# Shaping a nanobody against a YrhB domain-containing protein

The target, a YrhB domain-containing protein from Streptomycetaceae: MISKERAVGLVESLLARERLTREEPVPELAVYRVEEHAVGWLVFWNSAEYARTHDLRDNLVGSGPYLVDRHDGSIHHVPATTMAEDWGELYLRQVRGGTASDPLVIALQELLRSSGTTAAMQYLRREAPLLGLQDVKVFVAAVSGGVRPPDELVSLTWKRDTCSRPDIETLTNPVA

The starting nanobody: EVQLVESGGGLVQAGGSLRLSCVASGIRSISYFMAWYRQPPGNERDWVATILRDFPVYADSVKGRFTVSRDNAKNTLYLQMNSLEPEDTATYYCWDILYKIWGQGTLVTVSS

The two are predicted to dock like this:
């Protein structure tokens, strides 16, 4: 379990490293807010001047927070526009991966347990409209049997509408 | 630590109503995938209702009498319990299905 203090330290180190490697002059960067979430710590940062003044003229546009995973300390950038949506669901699906972490699969398992196959199928048709009726049957049967649904069906459940959101970006070489 | 906190339990006469609330403590929001469970005295925890975004489902024993809902502005899960019966006496728990967090529970006692 990563502590709040450890999460802040990791991000502060990252910010210092990024400032030193930039080709352009950039203002000093600072963490100014930390929020706890079930998946980890959201660490908000901006220019040091903005952190002190909250003057919009000092605000670095597009500076979405870093998420530090609660369990393994991995660092992810959550774009500002993605923060406005169900980013926790996206994080579980995108970053933690696998069908066991997929919010759709979790919902179907709950419905299968609580209400049965018909409710699960109704929900899946609603949430994944690209699946045909036979696809829905196959998907729900797989989830009911504890088996991974076919990859092609899983791909169809990734509802990317016409308004694409930037993905959460996992940083592959964070500063220790 | 992230915790869910229920409130609104108490003593009520049969045929009465109560509204239970569940909020997250220490974080900004509960997930859109929430459930209510209850544990009658001396028994195991039983499922009551689930809400997946705006898709509610209910146990047969409470269907038509209980309503689960979520107020997005207040980030609060509710359970409206009407036409209460003595068999509804239990400690009621909220459960965040997505993040796997239990609440502490709130006691509901329905007297005849």
């Amino acid at each position: 379990m990563i502590s709040k203090e450890r999460a802040v330290g990791l991000v502060e180190s990252l910010l210092a490293r990024e400032r030193l490697t930039r080709e352009e002059p950039v203002p000093e960067l600072a963490v100014y807010r930390v929020e706890e979430h079930a998946v980890g710590w959201l660490v908000f940062w901006n220019s040091a001047e903005y952190a002190r003044t909250h003057d919009l003229r000092d605000n670095l546009v597009g500076s979405g927070p870093y998420l530090v995973d609660r369990h393994d300390g991995s660092i992810h950038h959550v774009p500002a526009t993605t923060m406005a949506e169900d980013w926790g669901e996206l994080y579980l699906r995108q970053v933690r991966g696998g069908t066991a972490s997929d919010p759709l699969v979790i919902a179907l398992q709950e419905l299968l347990r609580s209400s049965g196959t018909t409710a699960a199928m109704q929900y899946l048709r609603r949430e994944a409209p690209l699946l045909g009726l036979q696809d829905v049957k196959v998907f729900v049967a797989a989830v009911s049997g504890g088996v991974r649904p076919p990859d092609e069906l899983v791909s169809l459940t990734w509802k990317r509408d016409t308004c694409s959101r930037p993905d959460i970006e996992t940083l592959t070489n964070p500063v220790a | 630590e992230v915790q869910l906190v229920e409130s609104g339990g108490g003593l009520v006469q049969a045929g009465g109503s109560l509204r239970l609330s569940c909020v997250a403590s220490g974080i900004r929001s509960i997930s859109y995938f929430m459930a209510w469970y209850r544990q009658p005295p001396g028994n195991e925890r039983d499922w009551v209702a689930t809400i997946l975004r705006d898709f509610p489902v209910y146990a047969d024993s409470v269907k038509g009498r209980f309503t689960v809902s979520r107020d997005n502005a207040k980030n609060t899960l509710y359970l409206q319990m009407n036409s209460l019966e003595p068999e509804d006496t239990a400690t009621y728990y909220c459960w965040d299905i997505l993040y796997k967090i239990w609440g502490q529970g709130t006691l509901v006692t329905v007297s005849s």

The site includes a target strand (Glu35 to His37), an acidic patch (Asp86, Glu89) and a helical surface where nonpolar Leu92, Pro103, Ala107 and Leu111 lie among charged residues. The nanobody meets it mainly through three loops, CDR1, CDR2 and CDR3. Numbering runs sequentially along each chain and follows no antibody scheme.

All structures and binding effects here are computed and would need confirming by experiment. Each trial modifies the best design so far, called the template.

## The loops across the site

The first trial, Leu52→Met in CDR2, makes computed binding go down. Leucine rests against target Ala107, Leu111 and Tyr123, and methionine keeps these neighbours while adding Glu110. The contacts alone do not explain the loss, though a flexible, unbranched chain may cost more to hold in place. Leu52 stays.

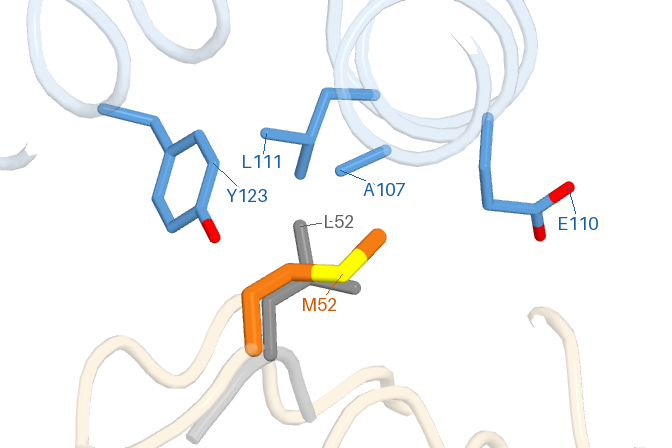
Leu52→Met, with the old side chain gray, the new one orange and target Ala107, Glu110, Leu111 and Tyr123 blue. In every panel, a dashed line is a polar contact in that particular model; the description keeps to bonds found in a majority of the models.

With Arg28→Val/Tyr32→Lys in CDR1, the modelled interface improves. Position 28 trades packing against target Glu35 for His37. Lys32 lies against target Asp86, as tyrosine did, but its positive charge adds a salt bridge. That pairing plausibly helps, although neither replacement can be credited separately. Both enter the template.

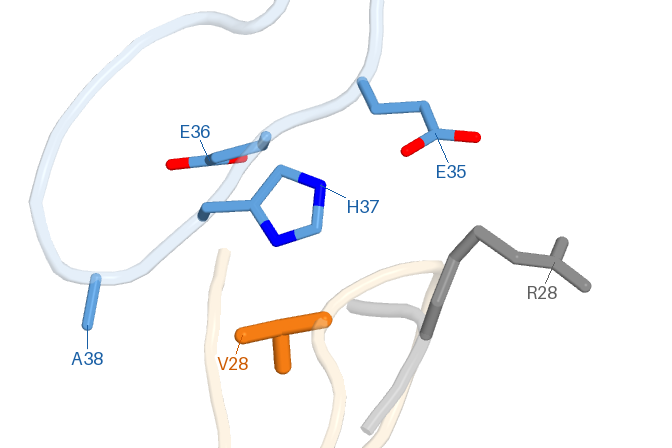
Arg28→Val beside target Glu35, Glu36, His37 and Ala38.

Ile97→Tyr in CDR3 gives a much poorer predicted binder. Isoleucine leans on target Glu110, whereas the tyrosine variant cannot be placed reliably on the target. The ring may be too bulky, and the template keeps Ile97.

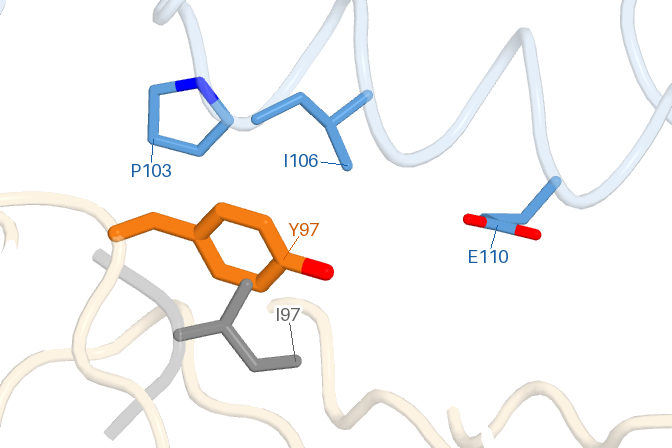
Ile97→Tyr with target Pro103, Ile106 and Glu110.

Val57→Ser in CDR2 is predicted to stabilize the complex and is carried forward. Valine packs against target Leu111, while serine only grazes Leu111 and Ser115. A hydroxyl may suit this partly polar edge better. Elsewhere, binder Val28 gains a backbone-to-backbone hydrogen bond with target Glu36, so the benefit need not be local.

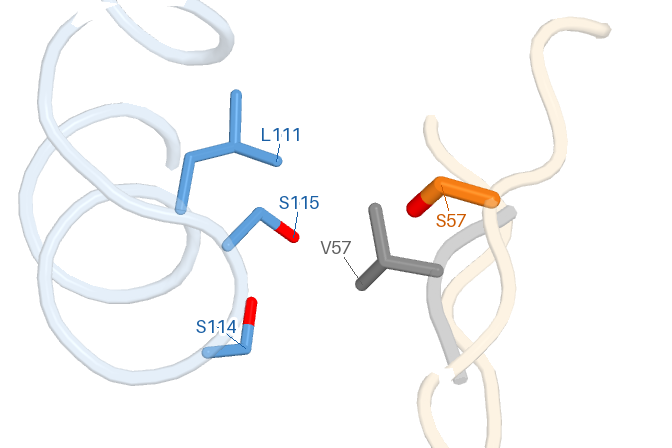
Val57→Ser near target Leu111, Ser114 and Ser115.

## Around the acidic patch

Lys32→Tyr in CDR1 brings a large predicted loss. The template's salt bridge to target Asp86 is no longer possible, and no dependable binding arrangement emerges. This suggests that the positive charge matters in the present template, even though the starting design accommodates tyrosine. Lys32 remains.

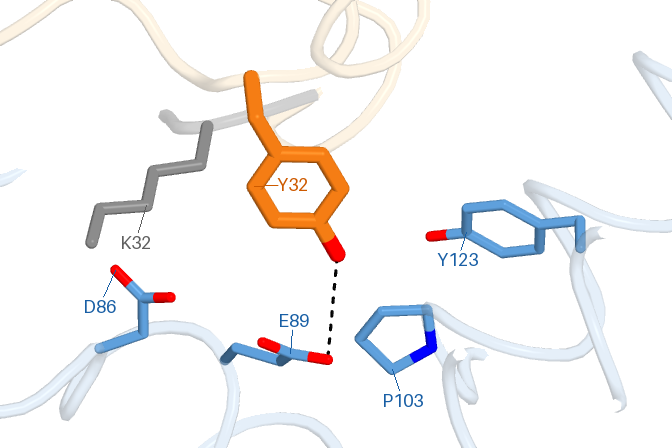
Lys32→Tyr with target Asp86, Glu89, Pro103 and Tyr123.

Next door, Phe33→Tyr leaves computed binding essentially unchanged. Either ring sits against target Glu89 and Ala107, and tyrosine adds a hydrogen bond to Glu89 and contact with Pro103. The new bond may only repay the cost of stripping water from its partners. The template retains phenylalanine.

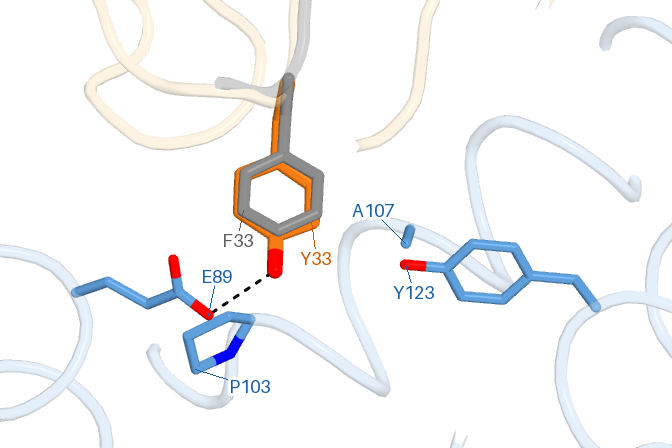
Phe33→Tyr among target Glu89, Pro103, Ala107 and Tyr123.

Arg53→Glu in CDR2 is predicted to destabilize the complex. Arginine forms salt bridges with target Asp86, Glu89 and Glu127. Glutamate gives these up and brings its own negative charge close to Glu127. Lost attraction and added repulsion are the likely causes, and Arg53 is kept.

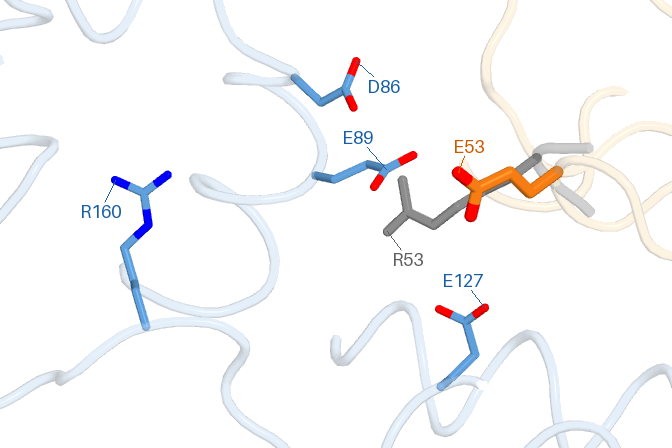
Arg53→Glu with target Asp86, Glu89 and Glu127.

Under Lys32→His/Leu98→Val, spanning CDR1 and CDR3, the modelled interface deteriorates sharply. Histidine exchanges the salt bridge to target Asp86 for hydrogen bonds to Asp86 and Glu89. Leucine spans target Leu92 and Pro103, but the shorter valine reaches only Pro103. This trial cannot apportion the loss, and neither replacement is adopted.

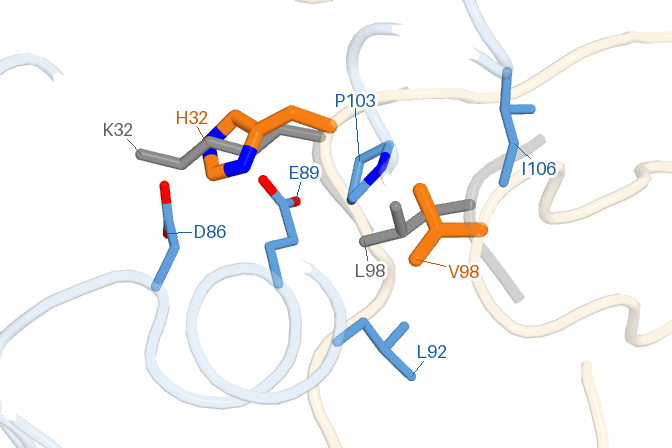
Lys32→His/Leu98→Val with target Asp86, Glu89, Leu92 and Pro103.

## The nonpolar patches and their rim

Tyr99→Leu in CDR3 sends computed binding far down. Tyrosine covers target Ala38, Val39 and Leu92, of which leucine touches only Ala38. Nonpolar character alone seems insufficient without the ring's reach and breadth. Tyr99 stays.

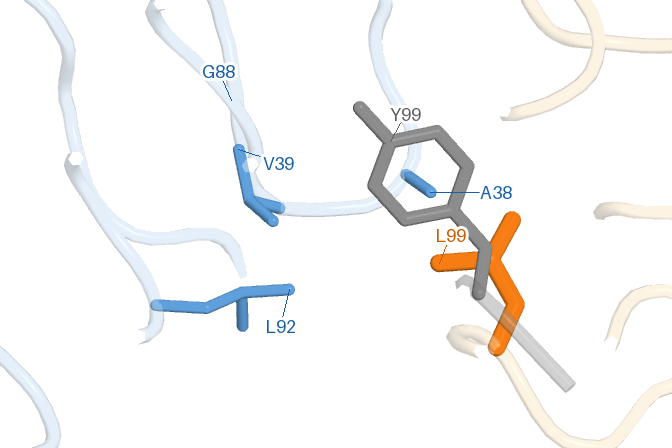
Tyr99→Leu beside target Ala38, Val39, Gly88 and Leu92.

The CDR2 pair Leu52→Trp/Arg53→Asp yields a far poorer predicted binder and is discarded. The template has leucine against target Ala107, Leu111 and Tyr123 and arginine among acidic residues, but the variant's placement is too uncertain to assign contacts. Crowding by tryptophan, repulsion of aspartate, or both could be responsible.

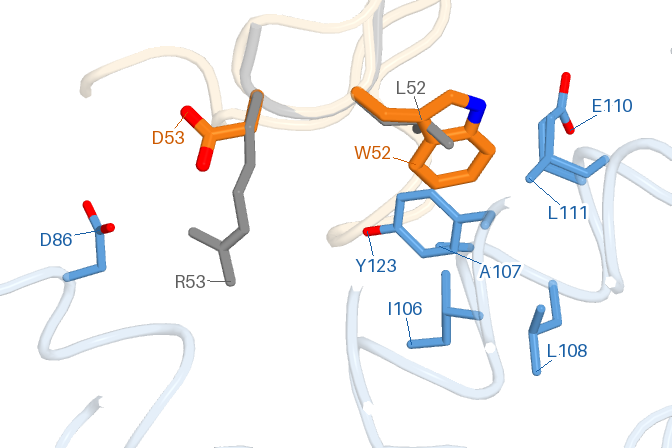
Leu52→Trp/Arg53→Asp laid onto the template's pose, with target Asp86, Ala107, Leu111 and Tyr123.

Leu98→Arg in CDR3 is predicted to destabilize the complex severely. Leucine's partners, target Leu92 and Pro103, are nonpolar and would offer little compensation for burying a charge. This remains an inference, since the variant has no trustworthy bound model. The template is unchanged.

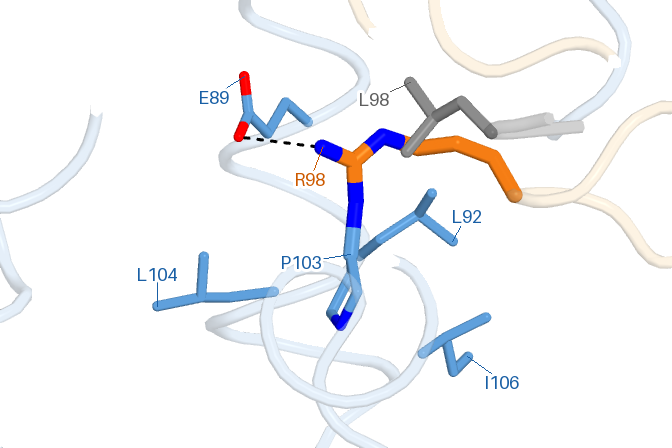
Leu98→Arg with target Glu89, Leu92, Pro103 and Ile106.

Phe55→Val in CDR2 produces a predicted loss. The phenyl ring lies against target Arg126, which valine scarcely reaches. A broad aromatic surface probably supports the long arginine side chain better, and Phe55 is retained.

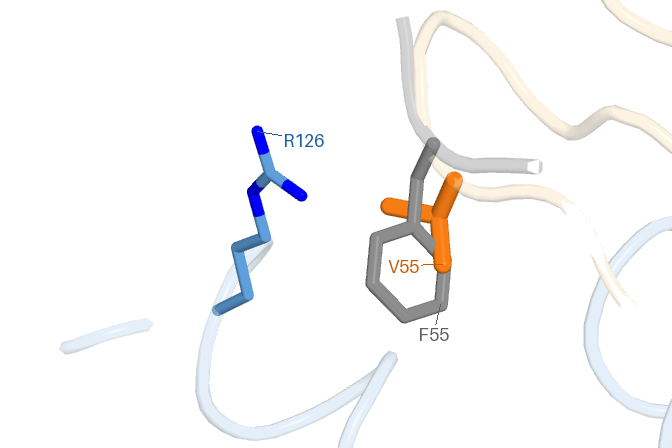
Phe55→Val next to target Arg126.

When Leu98→Val is tried alone, computed binding goes down steeply. Valine again keeps target Pro103 and loses Leu92, while CDR1 also loses some contacts with the target strand. Shortening this side chain thus suffices for a large predicted loss, which leaves the effect of His32 in the earlier pair unresolved. Leu98 stays.

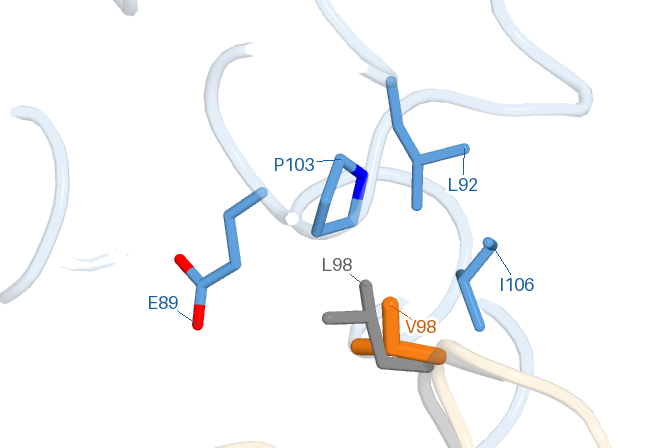
Leu98→Val among target Glu89, Leu92, Pro103 and Ile106.

## CDR2 on the helical face

Leu52→Ile makes a better predicted binder, which becomes the template. Isoleucine keeps target Ala107, Leu111 and Tyr123 and adds Glu110. Binder Phe33, Trp47 and Thr50 gain packing, while binder Tyr37 loses hydrogen bonds. Methionine touches the same target residues with the opposite result, so the advantage may lie in isoleucine's stiffer, branched shape.

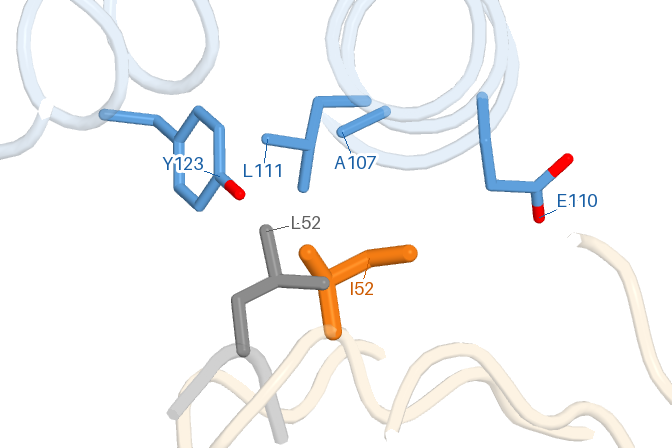
Leu52→Ile against target Ala107, Glu110, Leu111 and Tyr123.

With Ile52→His, the modelled interface deteriorates greatly. The nanobody shifts, and histidine leaves isoleucine's partners for target Pro103, Leu104 and Glu127, hydrogen bonding to the last. Binder Thr50 loses its hydrogen bond to target Glu110. The polar ring probably fits the original niche poorly, and Ile52 remains.

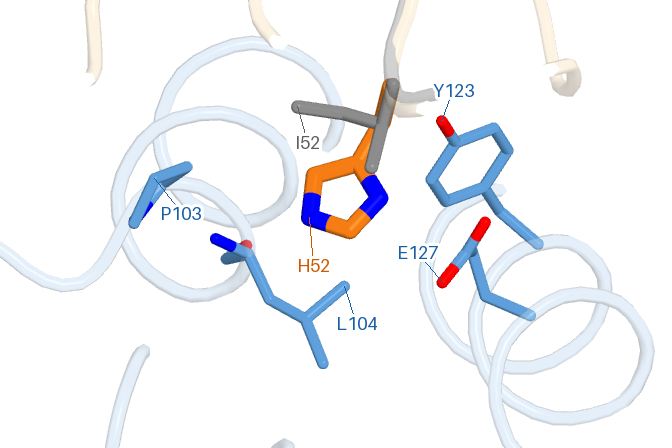
Ile52→His with the old binder laid onto the new pose, near target Pro103, Leu104, Tyr123 and Glu127.

Ser57→His makes no appreciable difference to computed binding. Serine, which in this template hydrogen bonds to target Ser114, gives way to a ring that bonds to Ser115 and rests against it and Leu111. One polar contact apparently substitutes for another. The template keeps serine.

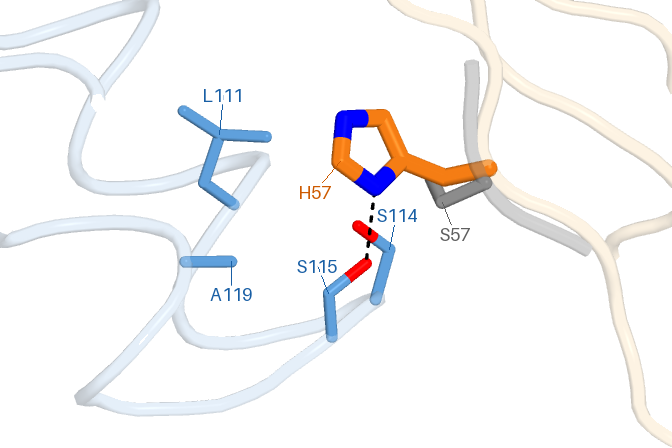
Ser57→His near target Leu111, Ser114, Ser115 and Ala119.

## The whole interface

The best design carries Arg28→Val/Tyr32→Lys/Leu52→Ile/Val57→Ser. It is a far better predicted binder than the starting nanobody, and its interface is modelled with confidence.

Its sequence: EVQLVESGGGLVQAGGSLRLSCVASGIVSISKFMAWYRQPPGNERDWVATIIRDFPSYADSVKGRFTVSRDNAKNTLYLQMNSLEPEDTATYYCWDILYKIWGQGTLVTVSS

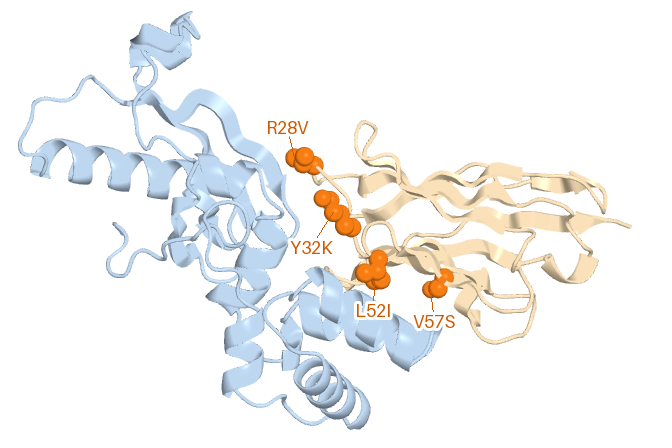
The final complex, with the target pale blue, the binder pale orange and side chains that differ from the start as orange spheres.

Against this target, the predictions favor positive charge facing the acidic residues: binder Lys32 pairs with target Asp86, and binder Arg53 with Asp86, Glu89 and Glu127. They also favor closely fitted nonpolar side chains. Binder Ile52 sits among target Ala107, Leu111 and Tyr123, binder Ile97 leans on Glu110, and binder Leu98 spans Leu92 and Pro103.

Elsewhere on the binder, aromatic rings fare better than the smaller residues tried at positions 55 and 99. Position 33 accepts phenylalanine or tyrosine, and position 57 suits a polar residue such as serine or histidine. Val28 fits along the target strand, though its own contribution is untested.

The predictions argue against an acid at binder position 53, tyrosine at 32 or 97, methionine or histidine at 52, and a shortened or charged side chain at 98.